# Reshaping a nanobody's interface with phosphoglycerate mutase

The target is a phosphoglycerate mutase from Betaproteobacteria, and the binder is a nanobody of 126 residues.

Target sequence: MQIFLIRHPRPLIAAGVCYGRLDVAGEDPRGAAERLRPLLPAGIPVVSSPLQRAQRLAEALHPAPQIDARLAEIDFGEWEGRPWTEIDRSLLDAWAADLLDFTPPGGESVASLQARAVECAAALRGDAVALITHGGVMRALLGHWLQLPVDEWSALKFEFASVTLIELTAGRATLRYANR

Starting nanobody: EVQLVESGGGLVQPGGSLRLSCAASGRTFSNYNMAWFRQAPGQEREFVAGISPSGGITLYADSVRGRFTNSRDNSKNTLYLQMNSLRAEDTAVYYCAAAYKSRSIHDRSPESFDYWGQGTLVTVSS

In silico complex, binder last:
Amino acid sequence: MQIFLIRHPRPLIAAGVCYGRLDVAGEDPRGAAERLRPLLPAGIPVVSSPLQRAQRLAEALHPAPQIDARLAEIDFGEWEGRPWTEIDRSLLDAWAADLLDFTPPGGESVASLQARAVECAAALRGDAVALITHGGVMRALLGHWLQLPVDEWSALKFEFASVTLIELTAGRATLRYANR
Amino acid sequence: EVQLVESGGGLVQPGGSLRLSCAASGRTFSNYNMAWFRQAPGQEREFVAGISPSGGITLYADSVRGRFTNSRDNSKNTLYLQMNSLRAEDTAVYYCAAAYKSRSIHDRSPESFDYWGQGTLVTVSS
Repeated sequence: MQIFLIRHPRPLIAAGVCYGRLDVAGEDPRGAAERLRPLLPAGIPVVSSPLQRAQRLAEALHPAPQIDARLAEIDFGEWEGRPWTEIDRSLLDAWAADLLDFTPPGGESVASLQARAVECAAALRGDAVALITHGGVMRALLGHWLQLPVDEWSALKFEFASVTLIELTAGRATLRYANR
Repeated sequence: EVQLVESGGGLVQPGGSLRLSCAASGRTFSNYNMAWFRQAPGQEREFVAGISPSGGITLYADSVRGRFTNSRDNSKNTLYLQMNSLRAEDTAVYYCAAAYKSRSIHDRSPESFDYWGQGTLVTVSS
């Protein structure tokens, strides 16, 4: 199966502000959709995060994208919408010390995000699918498929409005290209 | 809190070299992506180089690739920038910055860095 991981367009939010589940608008998806469309198989099924920055791009790429809440970005809970510099440093230290299991107050852990993203991916059927989603979800999926230690996930690069192709065959994952 | 102190700035001729150091104290150094930024007069701070907690991944702005080498020594809590083939346009105040490793190393926005040094001046002039 070919999985086309697509990151939403640039969010319309100030730099350095924490956002995950917060439903921030993105840049106009039409230019991104025009550039991405020839990189995708014709008529490819599209599954999208319900967050508007992702869903609007999905709707520009496909007349009837499937919406799956398991593709939504991490829930940062009480941190949502706050500058990273204003977040309690002891909590950020705790997160750095336990990247998978730390839970932001009122939010979810990276382990929980990975579990729901992997569950969504395991339910996919057919030869190819496009997933319109977020940087955190794409890291967790590639970390799972490529069996990367969690300390390596932050080095994975996903540009806004880009596509990354991974092939899943007989329990193997092959990264074909990134950030097109 | 982490405290970052840069050193090694100075006056150098075009084509010359300098080595910058950033000494870190306070919290665990290996919990951070580290970066160098620079700011020329009248300009915004710009990303120069980044390095992962282990030192295994390094990133460079296109303007410095091949001339600058970013490295870190976690046993000494020190970040380094080796600057070779210096040009007049490299003249700036150079800043050391740290961001929690829970965030992407590819986020080059100054607003995404949690701790900053006070800077060291590098002047490239004939």

The site includes the target's helical residues from W84 to A96 and from D151 to A155, along with loop residues A15, L99 and K157. The starting nanobody reaches it through its binding loops CDR1 and CDR3. Numbering runs sequentially along each chain, without an antibody scheme.

All structures and outcomes here are computed predictions, and real binding may differ. Each design is compared with its parent, the best design so far. Substitutions are always in the nanobody.

## 1. Y32T and S109T

Y32 in CDR1 grazes target D93, and S109 in CDR3 grazes target A15. With Y32T and S109T, predicted binding drops sharply.

The nanobody can no longer be placed reliably. Such faint contacts do not explain the loss, though the Y32 ring may support its own loop. The starting design remains the parent.

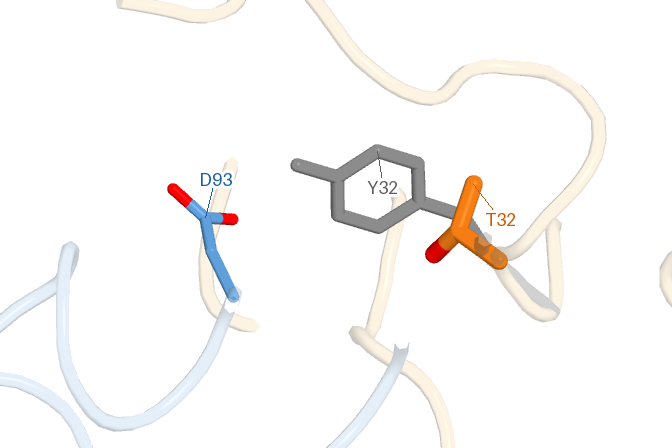
Y32T near target D93, overlaid on the parent's pose, with the old side chain gray, the new one orange and target residues blue. Each close-up shows one of several predicted models, with close polar atoms joined by dashes; some don't hold up in repeat predictions, and the text doesn't count them.

## 2. N31Y and S102V

N31 in CDR1 rests against target A96, and S102 in CDR3 against target W95. Here is what N31Y and S102V do: they raise predicted affinity.

Y31 spreads across target D93, A96 and A97, while V102 stays against W95. The ring covers more of the helix, and valine probably suits tryptophan better than a polar serine does, though either could supply the gain. This design becomes the parent.

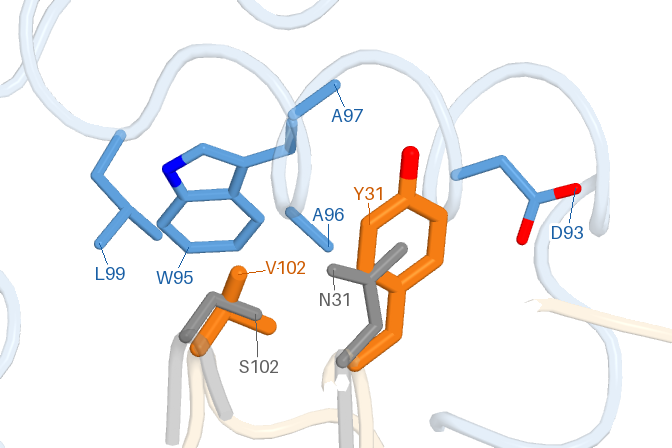
N31Y and S102V with target D93, W95, A96, A97 and L99.

## 3. S54A, H106D and S109G

S54 in CDR2 has no lasting contact. In CDR3, H106 lies against target A155 and K157 and hydrogen-bonds to the A155 backbone, while S109 brushes target A15. Swap in S54A, H106D and S109G, and the nanobody ends up a stronger predicted binder.

D106 forms salt bridges with target R7 and R139 and a backbone hydrogen bond to K157, suggesting that an acid suits this basic patch. Binder A54 and S52 now hydrogen-bond to target E152, and binder N33 to target S154. G109 makes no steady contact. The credit cannot be divided, and all three substitutions carry forward.

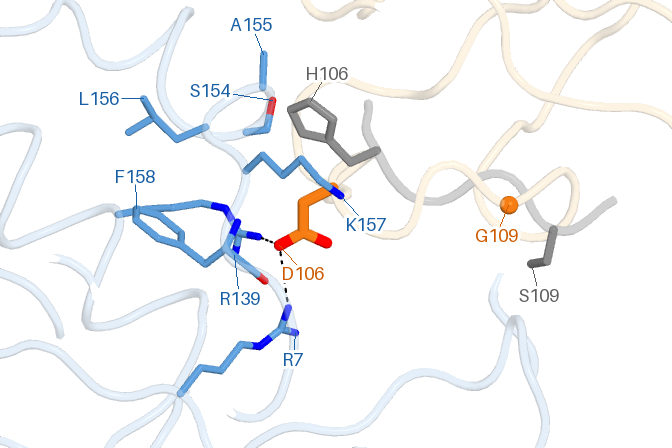
H106D and S109G with target R7, R139 and S154 through F158.

## 4. S104G and E111R

In CDR3, S104 hydrogen-bonds to target R139, and E111 sits against target A15. With S104G and E111R, the complex is expected to form far less readily.

G104 loses the hydrogen bond, while R111 still meets A15. Binder S52 and D106 lose packing against target E152 and K157, respectively. Either the missing hydroxyl or the reversed charge could be responsible. The parent stays.

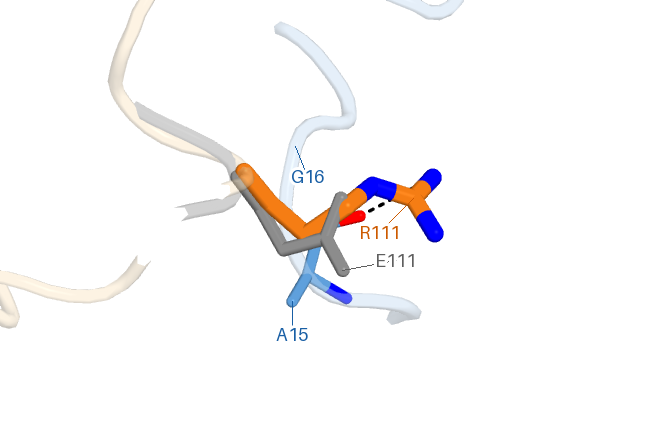
E111R beside target A15 and G16.

## 5. I105P, R108Y and P110S

In CDR3, I105 shares a backbone hydrogen bond with target S154, R108 lies against the similarly charged target K157, and P110 has no steady partner. Given I105P, R108Y and P110S, modelled binding drops.

Y108 removes the charge conflict and hydrogen-bonds to the target's A155 backbone. However, P105 loses the S154 bond, perhaps because proline lacks an amide hydrogen, and binder D114 loses its salt bridge to target R89. None is kept.

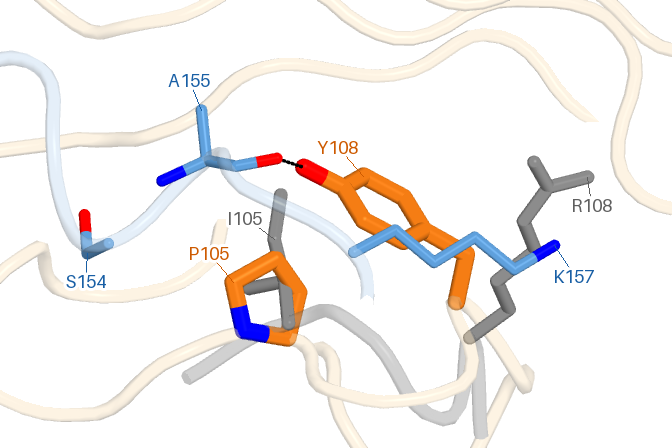
R108Y and I105P with target S154, A155 and K157.

## 6. L59Y and Y100K

L59 in CDR2 skims target A155 and K157. Y100 in CDR3 nestles against target R89, L92 and D93, hydrogen-bonding to D93. The effect of L59Y and Y100K is much lower predicted affinity.

No dependable arrangement emerges. Lysine would trade a broad ring for a positive charge near R89, a plausible cause, although the bulkier Y59 may also interfere. The parent stands.

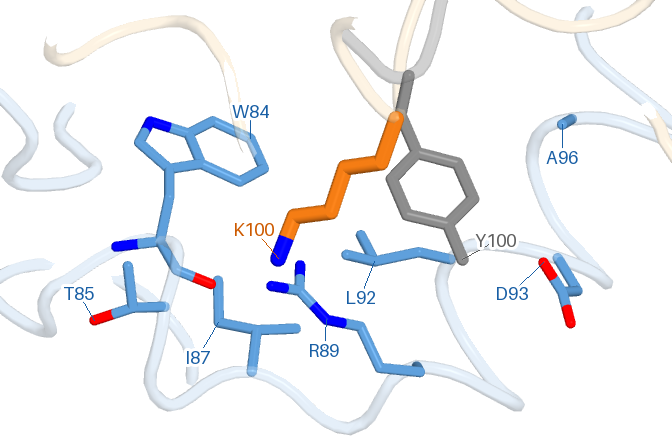
Y100K overlaid on the parent's pose, near target R89, L92, D93 and A96.

## 7. Y100F and R103K

In CDR3, Y100 hydrogen-bonds to target D93, and R103 leans on target W84. Introduce Y100F and R103K, and the nanobody becomes a far weaker predicted binder.

Its position on the target is uncertain. Both changes look conservative, but phenylalanine lacks the bonding hydroxyl, and lysine lacks the flat guanidinium group that can stack on tryptophan. Either loss may matter, and neither substitution is kept.

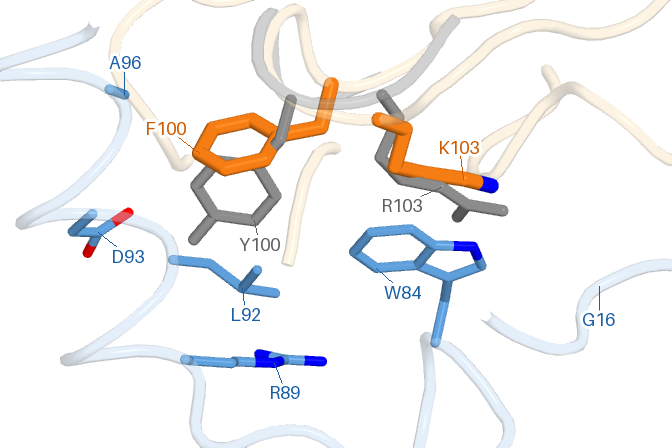
Y100F and R103K with target W84, R89, L92 and D93.

## 8. N33D and S104G

N33 in CDR1 hydrogen-bonds to target S154, and S104 to target R139. After N33D and S104G, the complex is predicted to form much less readily.

D33 switches to a salt bridge with target K157, and G104 only grazes R139. Binder A54 and G56 lose their backbone hydrogen bonds to target E152, so the new ion pair may come at the expense of CDR2's fit. The parent is unchanged.

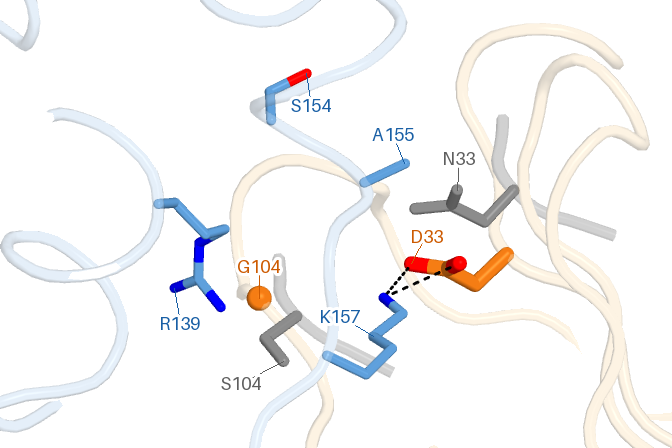
N33D and S104G with target R139, S154, A155 and K157.

## 9. R27M and Y31T

In CDR1, R27 forms a salt bridge with target D93, and Y31 covers target D93, A96 and A97. With R27M and Y31T, computed binding falls steeply.

Neither new residue holds a contact. The nanobody shifts, breaking its K101 hydrogen bond to target A96 and its D114 bridge to target R89. CDR1 thus appears to help position CDR3. Both substitutions are discarded.

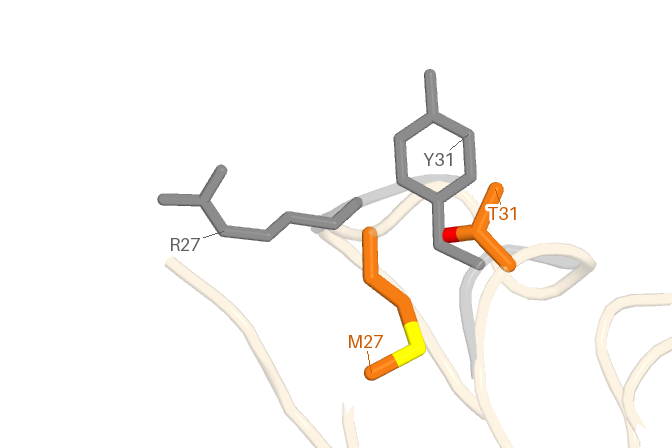
Y31T and R27M, with the parent overlaid on the new pose.

## 10. R103K and D114L

In CDR3, R103 contacts target W84, and D114 pairs with target R89. Here is what R103K and D114L do: they greatly lower expected affinity.

K103 still meets W84. L114 touches target T85 and R89 but cannot form a salt bridge, and CDR2 loses backbone bonds to target E152. The missing charge is a likely contributor, though it is not tested alone. The parent stays.

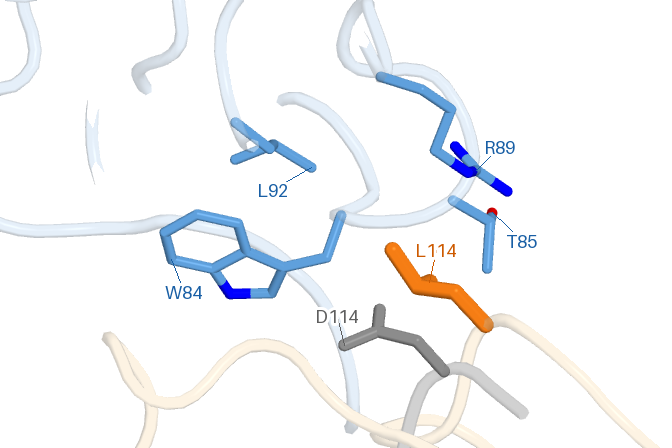
D114L with target W84, T85, R89 and L92.

## 11. I57L and D106E

I57 in CDR2 fits against target E152, A155 and L156, with a backbone bond to E152. D106 bridges target R7 and R139 and contacts K157. Swap in I57L and D106E, and the nanobody ends up much weaker in predicted binding.

E106 keeps the salt bridges but loses K157, while L57 merely brushes A155. Binder N33 and S52 also lose their hydrogen bonds to the target. Shape seems to matter even when charge and hydrophobicity are preserved. Neither change carries forward.

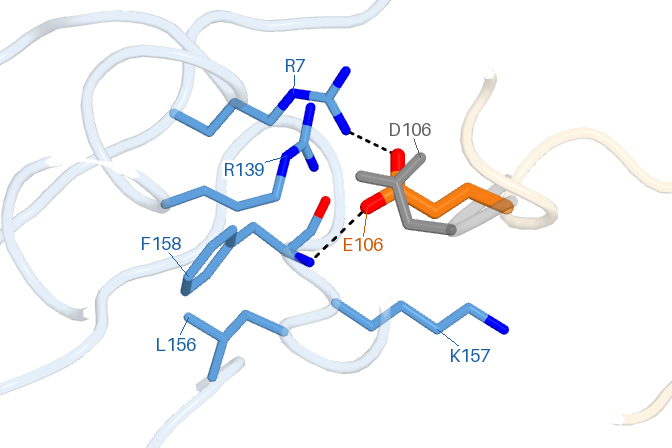
D106E with target R7, R139 and K157.

## 12. Y31F, S52D and L59M

Y31 covers the target helix around A96. In CDR2, S52 hydrogen-bonds to target E152, and L59 skims target A155 and K157. If the nanobody takes Y31F, S52D and L59M, its complex is expected to form far less readily.

There is no trustworthy placement to inspect. Repulsion between D52 and target E152 is a reasonable guess, but the other changes cannot be cleared. The parent is retained.

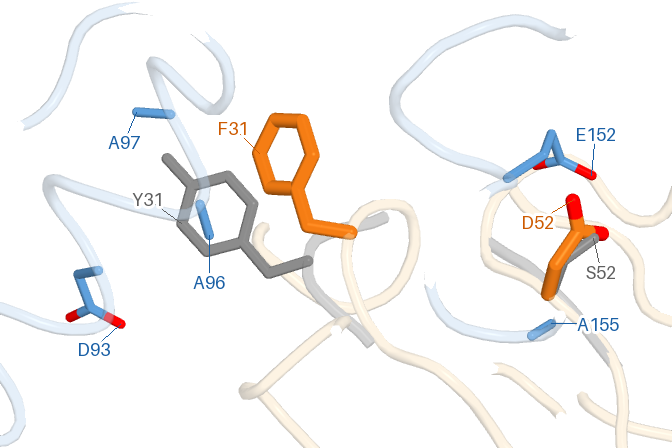
Y31F and S52D overlaid on the parent's pose, with target D93, A96, A97, E152 and A155.

## 13. R27N and S104G

R27 pairs with target D93, and S104 hydrogen-bonds to target R139. Given R27N and S104G, predicted binding rises.

N27 has no steady contact, and G104 only grazes target R139 and S154, so the contacts do not explain the gain. Since glycine is tolerated here, suspicion in designs 4 and 8 moves toward E111R and N33D. The R27 salt bridge also looks dispensable, pointing toward Y31T in design 9. This design becomes the parent.

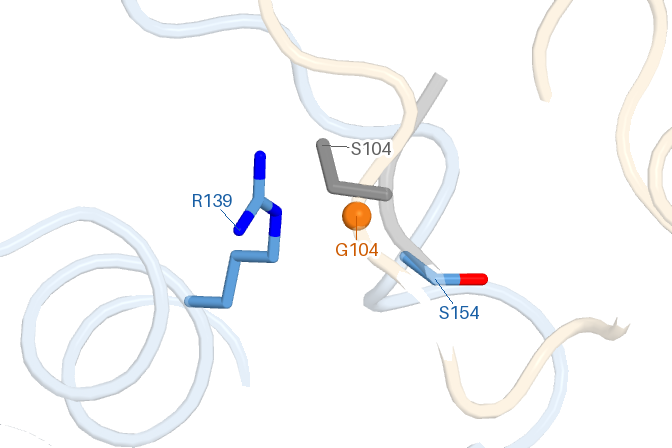
S104G with target R139 and S154.

## 14. N33D and P53G

N33 hydrogen-bonds to target S154, and P53 in CDR2 rests on target D151. Together, N33D and P53G lower modelled affinity sharply.

Neither new residue keeps a contact, and binder A54 and G56 release target E152. The same release in design 8 implicates N33D, although glycine may also loosen a turn that proline held. The parent stands.

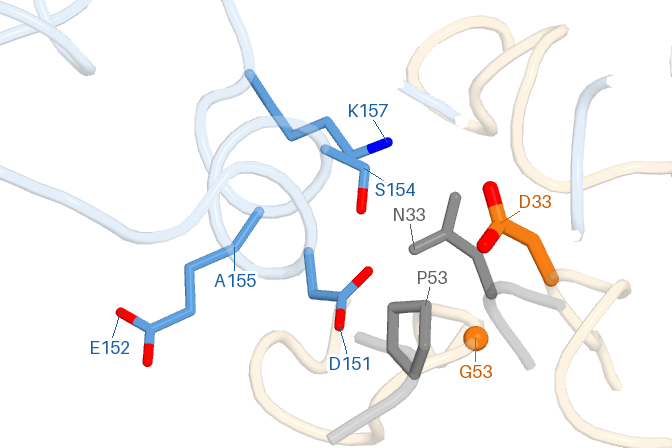
N33D and P53G with target D151, E152, S154 and K157.

## 15. S52L and Y100H

S52 bonds to target E152, while Y100 spans target R89, L92 and D93. Put in S52L and Y100H, and the nanobody is predicted to be a far weaker binder.

L52 meets target A155 instead. H100 keeps L92 and the D93 hydrogen bond but loses R89. The nanobody shifts, gaining some contacts but losing those from N33 to target S154 and P53 to target D151. Leucine may be too bulky, or histidine too small. Neither is kept.

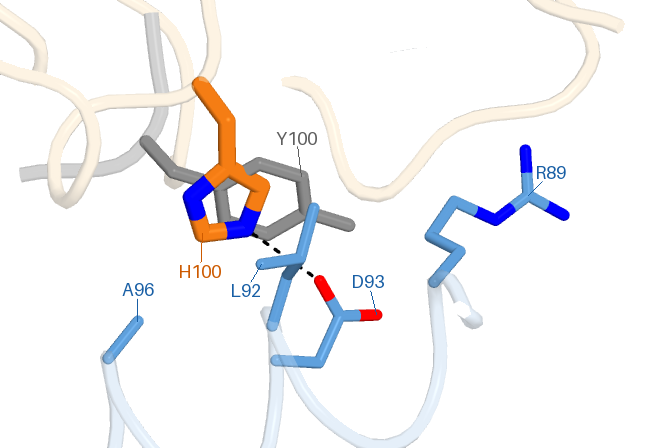
Y100H with target R89, L92, D93 and A96.

## 16. P53A and E111K

P53 touches target D151, and E111 touches target A15. With P53A and E111K, the complex is expected to form less readily.

A53 loses its contact, and CDR2 loses part of its hold on target E152, consistent with proline shaping the loop. K111 still meets A15, so that contact reveals no cost of reversing the charge. The parent stays.

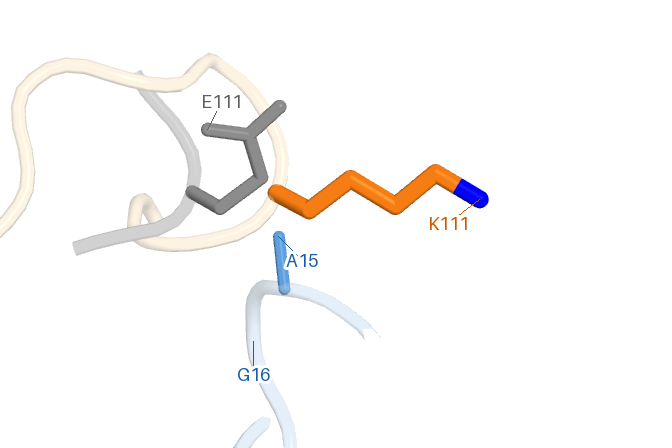
E111K beside target A15 and G16.

## 17. S52A and D114I

S52 hydrogen-bonds to target E152, and D114 pairs with target R89. Given S52A and D114I, computed binding drops steeply.

A52 lies against target A155, and I114 against R89. Binder Y115 gains a hydrogen bond to R89, as in design 10, but this and the added packing apparently cannot replace the original polar pairings. Both substitutions are dropped.

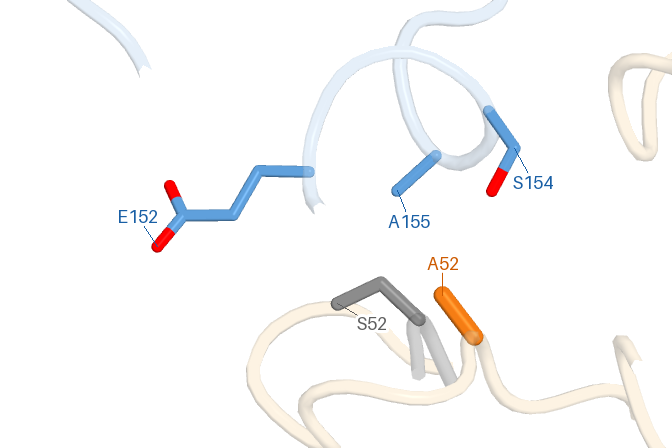
S52A with target E152, S154 and A155.

## 18. D106Q and R108E

D106 bridges target R7 and R139, while R108 sits beside target K157. Here is what D106Q and R108E do: they lower predicted affinity.

Q106 hydrogen-bonds to target R7, V17, Y19 and W84 but has no charge for salt bridges. E108 fails to pair with K157, and binder D114 loses its bridge to target R89. The new hydrogen bonds probably do not repay the lost ion pairs. The parent is retained.

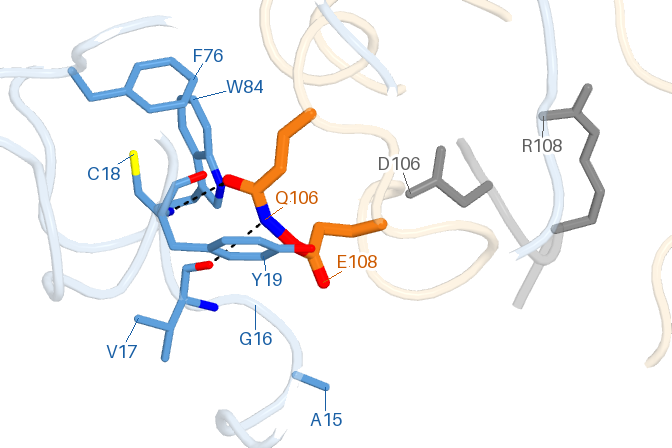
D106Q and R108E, with the parent overlaid on the new pose, near target V17, C18, Y19 and W84.

## What this target wants from a binder

Design 13 is the best overall, carrying R27N, N31Y, S54A, S102V, S104G, H106D and S109G. Its predicted binding is far better than the starting nanobody's, and its interface is modelled with confidence.

Final nanobody: EVQLVESGGGLVQPGGSLRLSCAASGNTFSYYNMAWFRQAPGQEREFVAGISPAGGITLYADSVRGRFTNSRDNSKNTLYLQMNSLRAEDTAVYYCAAAYKVRGIDDRGPESFDYWGQGTLVTVSS

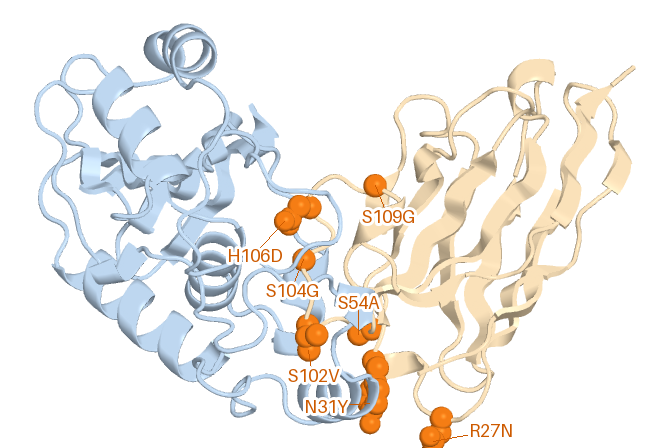
The final complex, with the target pale blue, the nanobody pale orange and side chains that differ from the start as orange spheres.

Because every design changes several residues, preferences at single positions are inferences. Along the target's stretch from R89 to L99, the predictions favor aromatic and nonpolar cover from binder Y31, Y100 and V102, with Y100 also hydrogen-bonding to target D93. They favor complementary charges too: binder D106 against target R7 and R139, binder D114 against target R89, and the never-varied binder K101 against target D151. Binder R103 lies on target W84.

Around the target's D151 to L156, the predictions favor a close fit: neutral hydrogen-bonding side chains at binder N33 and S52, proline at 53, isoleucine at 57, and a CDR2 backbone that reaches target E152.

They disfavor designs that put acids at binder 33 or 52, nonpolar residues at 52 or 114, or positive charge at 111, as well as those that replace Y100 or lengthen or neutralize D106. A new contact is worth judging by what happens to the rest of the interface.